Mutating a minibinder against a bacterial LysR-type helix-turn-helix domain

A leucine on one of the target's helices sat at the centre of this site, with threonines to one side and charged residues to the other. The target was a bacterial HTH lysR-type domain-containing protein, and its partner was a 74-residue helical minibinder.

Target sequence: MDIPFTLRQIQYFQAAASAGSIAAAAKHMNITPTALALALDELEKQLGLTLILRRKGRGVVLTSDGQRILEKSEDLIGSS

Starting binder sequence: HSPSMAEKVKAVVKRAKAEAKKNGTSPHAEFRKLAKALGRRVIAESKSPRKIRIAKMIVDAPDAELDEVFDMFN

Computed backbone of the complex, before any changes:
Amino acid sequence: MDIPFTLRQIQYFQAAASAGSIAAAAKHMNITPTALALALDELEKQLGLTLILRRKGRGVVLTSDGQRILEKSEDLIGSS
Amino acid sequence: HSPSMAEKVKAVVKRAKAEAKKNGTSPHAEFRKLAKALGRRVIAESKSPRKIRIAKMIVDAPDAELDEVFDMFN
Repeated sequence: MDIPFTLRQIQYFQAAASAGSIAAAAKHMNITPTALALALDELEKQLGLTLILRRKGRGVVLTSDGQRILEKSEDLIGSS
Repeated sequence: HSPSMAEKVKAVVKRAKAEAKKNGTSPHAEFRKLAKALGRRVIAESKSPRKIRIAKMIVDAPDAELDEVFDMFN
């Protein structure tokens, strides 16, 4: 059974969670905000989860599932 | 059965490539046109705040940003 998502998508998610902003994460990952938002949308669809809630005009807040996925990704990939 | 925004954009990439081949035009130019049309439809019709937010980003994106989206999903 194939893995439904890529390490790159997880890295984008980690960046968004760390930066608290789609724009800041996109800058850090050297891609555009639209490309990052679509990559995160694809990750959420592949997992069947909602990971991120966005405050209007401001930032990124993790859902309970988002926090759980972040913790699991740090165990697998490392954050620091 | 409601496609995600990423699924909708992937379909537009495929359509843009087909139109560009048929018309002898740039795939990026076809994508920009079709992606903005998709975004406007989603803004008008979707009940999903998340889809509407991404659609607004697409409609407002400069050409270079849409070209990167095309390349990411191509």

All the structures and outcomes here were predicted by computation, and none was measured at the bench.

In the starting model that leucine, target L38, lay against binder V9, I54, V69 and F73. The beginning of binder helix 1 met target D41, E42 and K45, helix 3 reached target P33, A37, E44 and R54, and helix 4 covered target I31, T32, T34 and A35. Each trial mutated the working design, meaning the best one so far, which at first was the starting sequence.

Trial 1 made S4G+V9K, and the complex was likely far looser than with the working design. Binder S4, just before helix 1, had rested against target K45, and V9 against target L38. A lysine pressed onto a leucine would be costly, and glycine may have loosened the approach to the helix, but the effects could not be separated. Neither mutation was kept.

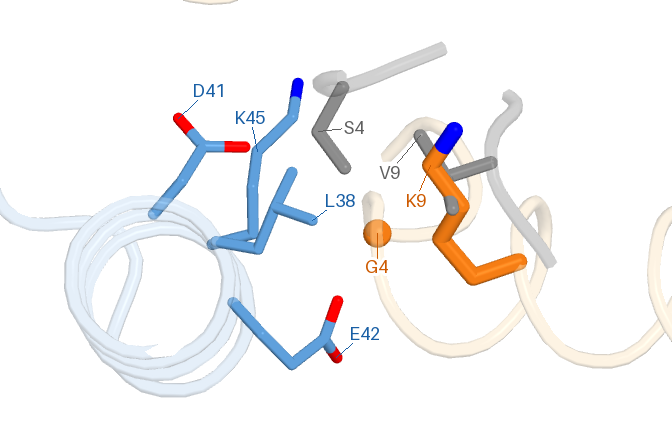
S4G+V9K near target L38, D41, E42 and K45, with old side chains in gray, new ones in orange and target residues in blue. Here and below, any dashes link polar atoms that lie close in one sampled model; the text goes by what most predictions agree on, which may be fewer bonds.

Trial 2, E68M, probably gave a much worse binder and was dropped. From helix 4, the glutamate had touched target I31, T32 and A35 and hydrogen bonded to the T32 backbone. The variant could not be placed reliably on the target. Methionine has comparable reach but no carboxylate, so I suspect the polar contact mattered.

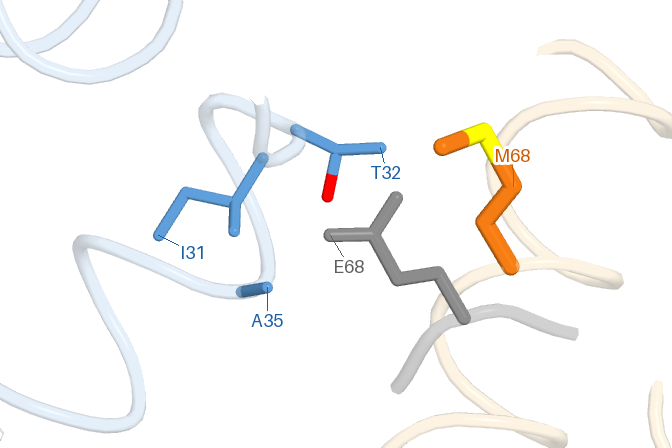
E68M beside target I31, T32 and A35.

Trial 3 was A6K, and my reading of the prediction is that it greatly weakened binding. Binder A6 had lain against target E42, its backbone hydrogen bonded to target D41. No dependable arrangement emerged with lysine. Acidic neighbours might seem to invite a positive charge, but so close a backbone approach perhaps left room only for a small residue. The alanine stayed.

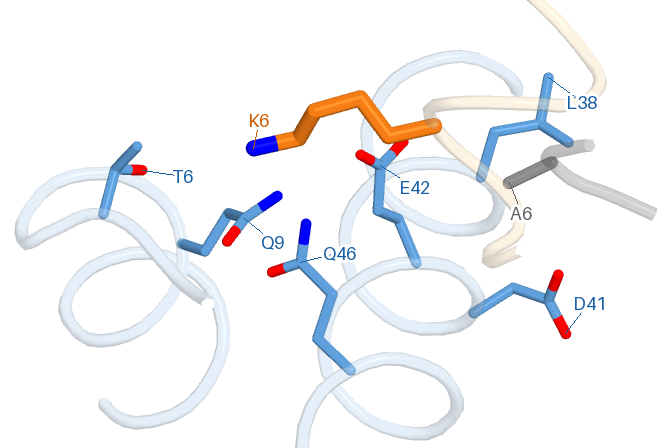
A6K laid onto the earlier design's pose, near target L38, D41, E42 and Q46.

The S4E+E7W variant of trial 4 was likely to bind far less avidly than the working design, and was set aside. Both original residues had touched target K45, with binder E7 forming a salt bridge to it. Tryptophan replaced that charge with bulk, and the new glutamate apparently did not compensate, though the model was too uncertain to show where either went.

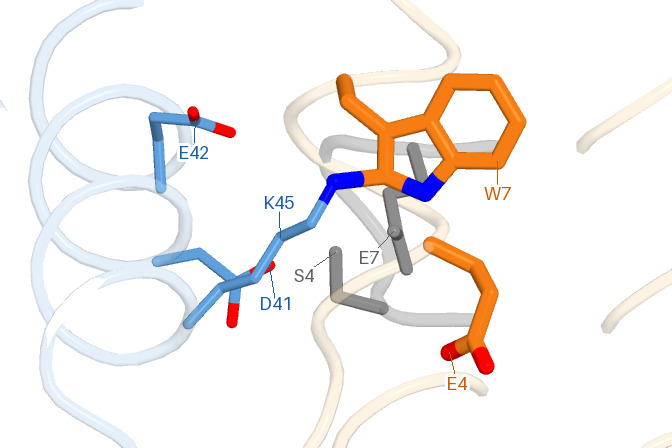
S4E+E7W with target D41, E42 and K45.

Following S4H+E65I in trial 5, the target was expected to be bound much worse than by the working design. Binder S4 had touched target K45, while E65 on helix 4 had lain against target T32 and T34, hydrogen bonding to both the side chain and backbone of T34. Isoleucine cannot make those bonds, a plausible reason why no clear binding mode remained, although the histidine may have contributed. The pair was discarded.

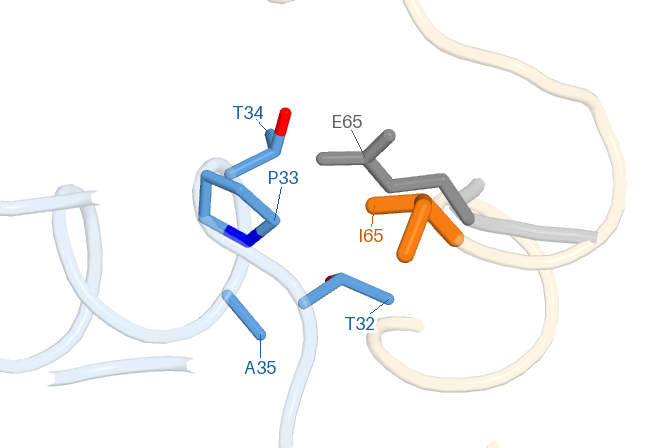
E65I superposed on the earlier design's pose, with target T32, P33, T34 and A35.

With V9I+R50I, trial 6, the complex was likely much looser, so the working design stood. Binder V9 gained a carbon where it had met target L38, and R50 on helix 3 lost the charge that had paired with target E44. Crowding, the missing salt bridge or both could be responsible, but the new contacts were not resolved.

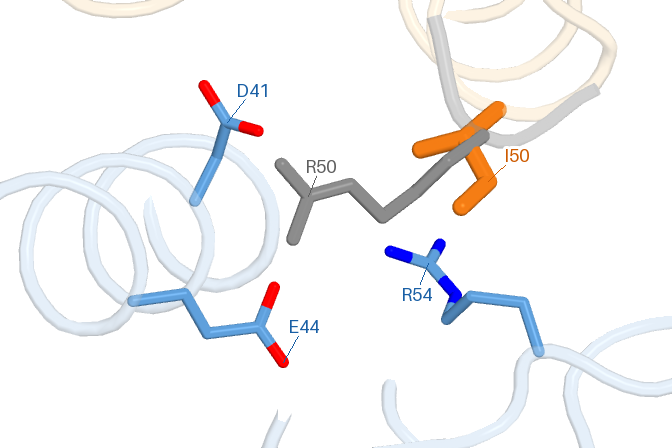
R50I near target D41, E44 and R54.

Trial 7 introduced M57F: probably a far worse binder, and not retained. The helix 3 methionine had fitted against target P33 and A37, whereas the variant found no convincing fit. A flexible chain can mould itself to such small residues in a way that a rigid ring perhaps could not.

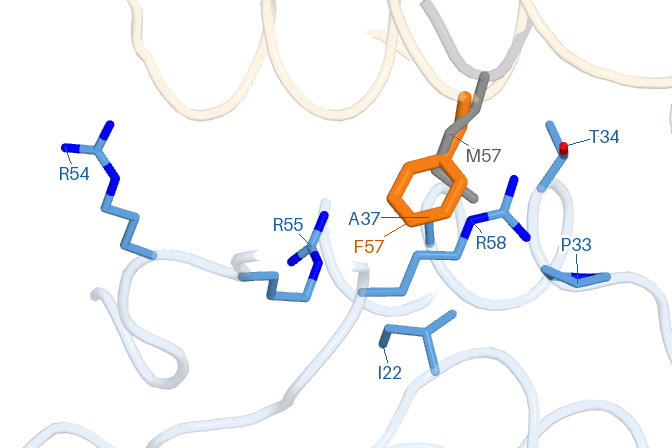
M57F among target I22, P33, T34, A37 and R54.

For M5L in trial 8, the expectation was sharply weakened binding, and methionine remained. Binder M5, at the start of helix 1, had engaged target D41 through a backbone hydrogen bond, which leucine could in principle also make. Yet the variant's placement was unreliable, and the contacts do not explain why.

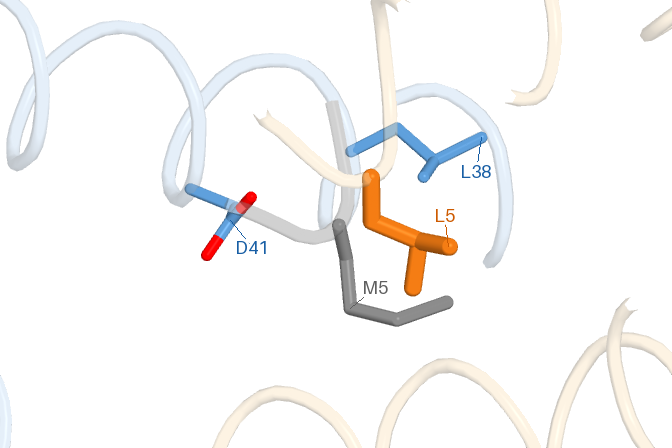
M5L beside target L38 and D41.

The E68L variant of trial 9 was likely to bind much less avidly than the working design, and was rejected. The glutamate's contacts with target I31, T32 and A35 gave way to an ill-defined complex. Leucine thus behaved like methionine, supporting the idea that hydrophobic contact could not replace the hydrogen bond to the T32 backbone.

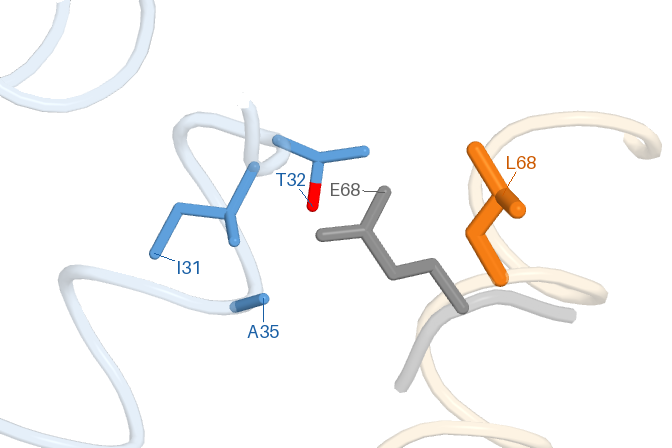
E68L with target I31, T32 and A35.

After E7D+A61H in trial 10, the target was predicted to be held far more weakly, and neither mutation went forward. Aspartate kept the charge of binder E7 but may have been too short to reach target K45. Binder A61, in the loop before helix 4, had only grazed target T34, and histidine may have crowded it. Without a trustworthy model of the variant, both explanations stayed open.

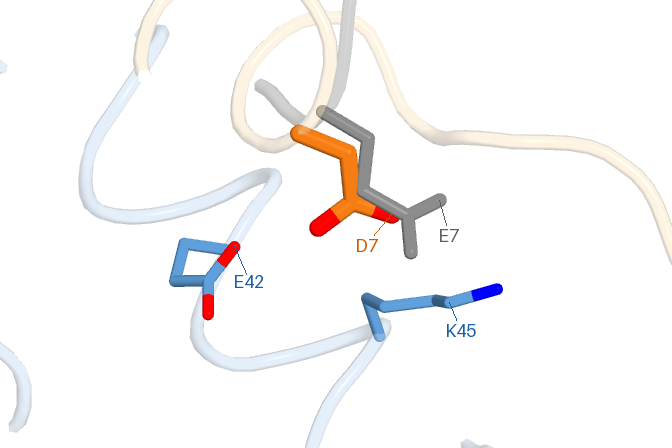
E7D near target E42 and K45.

Trial 11 made R53F, and the complex was likely about as tight as with the working design. This helix 3 arginine had lain against target R54, and phenylalanine did the same. Removing one of two adjacent positive charges while preserving the contact seemed to bring no net benefit, so the arginine stayed.

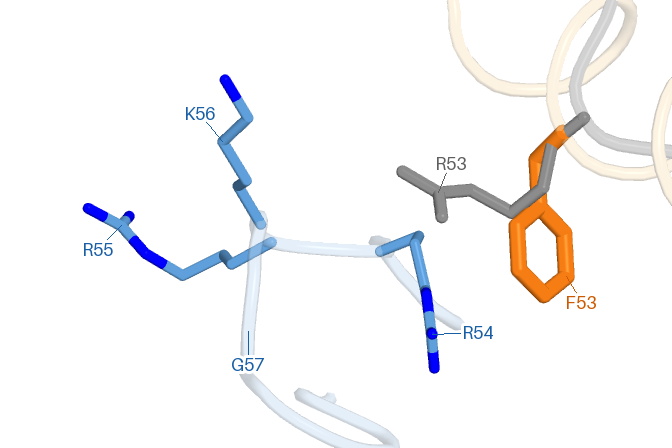
R53F alongside target R54, R55, K56 and G57.

Trial 12, V69N, probably produced a much poorer binder and was not kept. Binder V69 on helix 4 had nestled against target T34, A35 and L38, and with asparagine the binder had no well-defined position. An amide on that largely nonpolar patch would presumably shed water without finding good hydrogen bond partners.

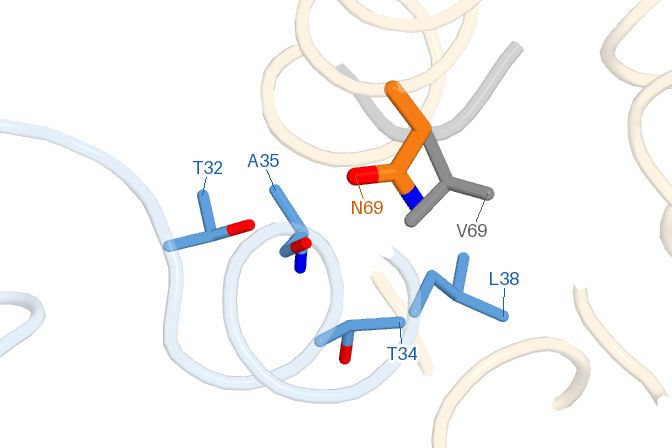
V69N with target T32, T34, A35 and L38.

Trial 13 combined E7Q+E68A, and my guess from the modelling is that it weakened binding, though less severely than the earlier losses. Glutamine removed the charge facing target K45, and alanine removed the group that bonded to the target T32 backbone. The resulting geometry was uncertain, and the loss could not be assigned to either mutation. Both glutamates remained.

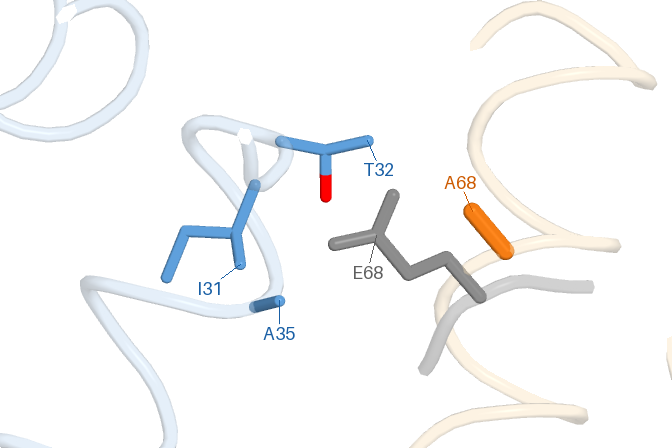
E68A next to target I31, T32 and A35.

The I58Q variant of trial 14 was likely to bind far less avidly, and was dropped. Binder I58 on helix 3 had only brushed target T34, yet the variant could not be positioned with any certainty. So light a contact hardly explains the result. The isoleucine may instead have supported the binder's own hydrophobic packing.

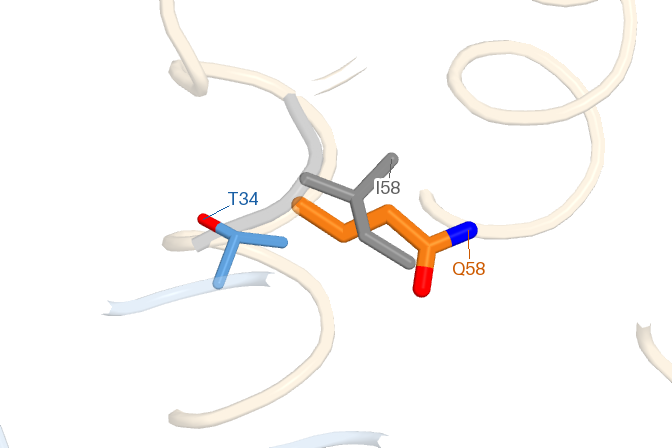
I58Q laid onto the earlier design's pose, beside target T34.

Following M57G in trial 15, the target was expected to be bound much worse than by the working design. Glycine removed the side chain that had covered target P33 and A37, and it also tends to destabilize helices. No credible complex emerged. Taken with M57F, this suggested a need for both the size and pliability of methionine, which was retained.

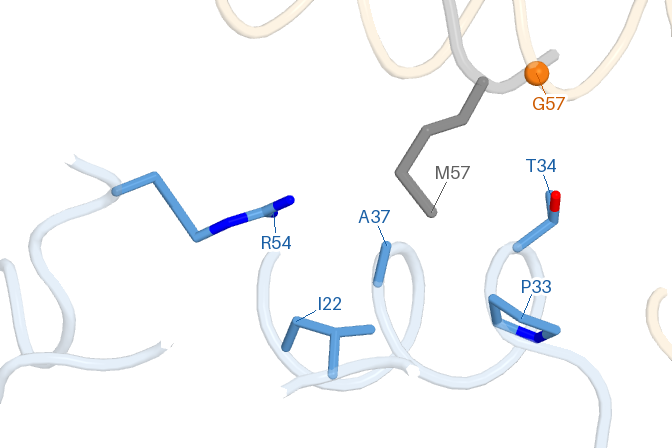
M57G among target I22, P33, T34, A37 and R54.

With R53E, trial 16, the complex was likely tighter than with the working design. Where arginine had simply touched target R54, glutamate formed a salt bridge, and elsewhere binder M72 gained a contact with target Y12. Since phenylalanine had made little difference here, I infer that supplying the opposite charge mattered more than removing the like one. The R53E variant became the working design.

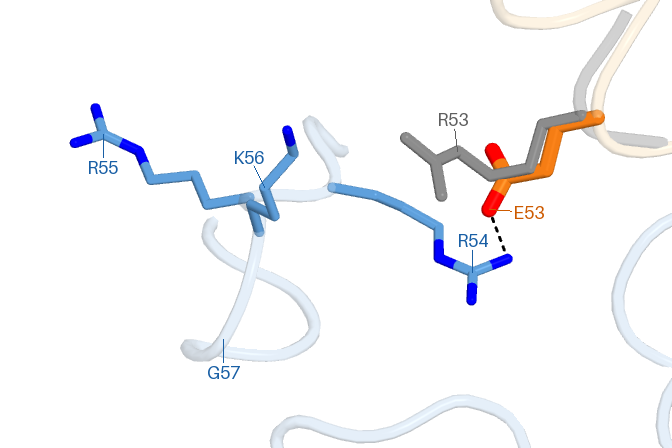
R53E alongside target R54, R55, K56 and G57.

Trial 17 added P49E: probably a neutral change. Neither proline nor glutamate at this position, at the start of binder helix 3, made a lasting contact with the target, which fits the lack of effect. The working design continued with R53E alone.

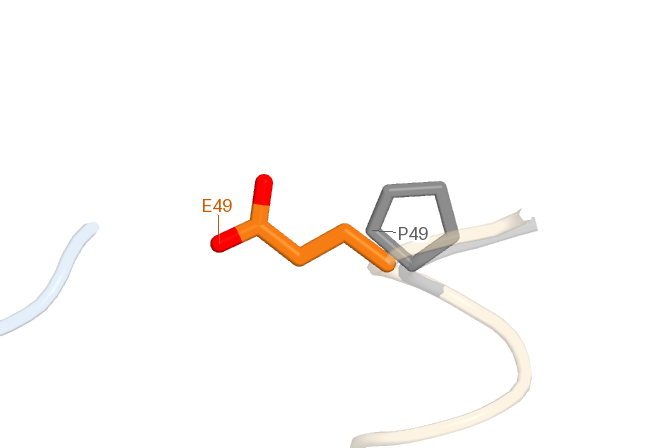
P49E, with no target residue close enough to be drawn.

Trial 18 added S48D+P62G, which I take from the prediction to have strengthened binding. Both positions lay in binder loops, with no persistent target contact before or after. Meanwhile the salt bridge from binder E7 to target K45 disappeared, as did the contact of binder M72 with target Y12, so the contacts do not account for the gain. Aspartate might have capped helix 3, or glycine might have eased the turn into helix 4, but neither was tried alone. Both joined R53E in the working design.

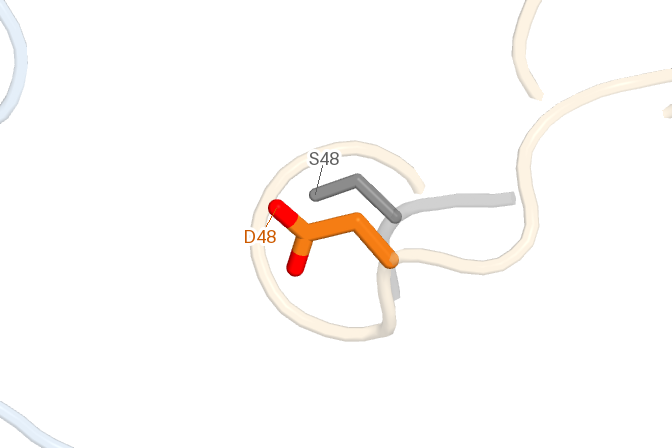
S48D, with no target residue near enough to appear.

The K8R+R50K variant of trial 19 was likely to bind about as well as the working design. Binder position 8, on helix 1, had no regular target partner with either side chain. Binder R50 by then touched and hydrogen bonded to target T50, whereas lysine formed a salt bridge with target E44 and a hydrogen bond to the target I52 backbone. This looked like an even exchange of polar contacts, and the pair was not adopted.

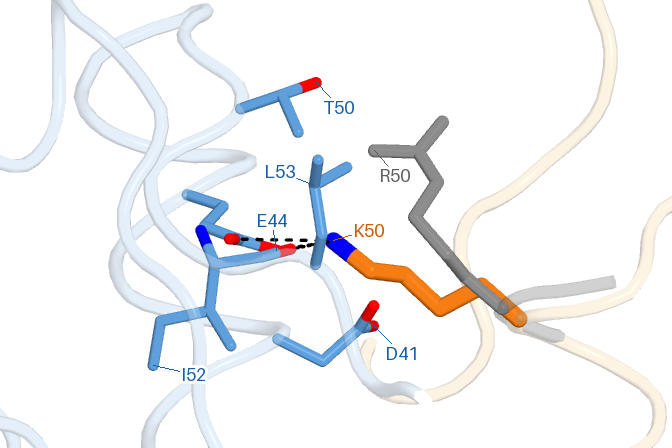
R50K near target D41, E44, T50, I52 and L53.

The best design overall came from trial 18 and carried S48D+R53E+P62G. It was predicted to bind far better than the starting design, and its interface was modelled with confidence.

Final binder sequence: HSPSMAEKVKAVVKRAKAEAKKNGTSPHAEFRKLAKALGRRVIAESKDPRKIEIAKMIVDAGDAELDEVFDMFN

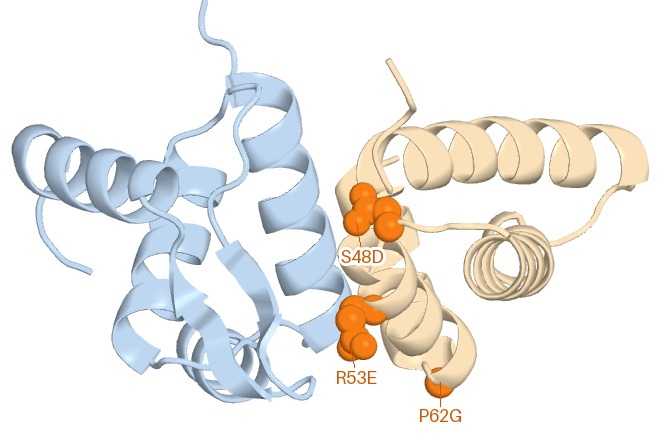
The whole final complex, with the target in pale blue, the binder in pale orange and the side chains changed by S48D+R53E+P62G as orange spheres.

Taken together, the predictions favored a closely fitted hydrophobic centre: binder V9, I54, V69 and F73 around target L38, M72 on target A35, and a flexible M57 over target P33 and A37. Polar anchors flanked it. On one side, glutamates at binder 65 and 68 hydrogen bonded to target T34 and T32. On the other, binder S4 and the backbone of M5 and a small A6 bonded to target D41, while binder K10 paired with target E42 and binder E7 lay against target K45.

At the rim, the models preferred glutamate at binder 53, near target R54, although that salt bridge was not among the final design's steady contacts. They accepted arginine at binder 50, or lysine together with K8R, and favored the loop mutations S48D+P62G as a pair. They argued against hydrophobic replacements for binder E68, amides at V69 or I58, lysine at A6, leucine at M5, and either a phenyl ring or glycine at M57.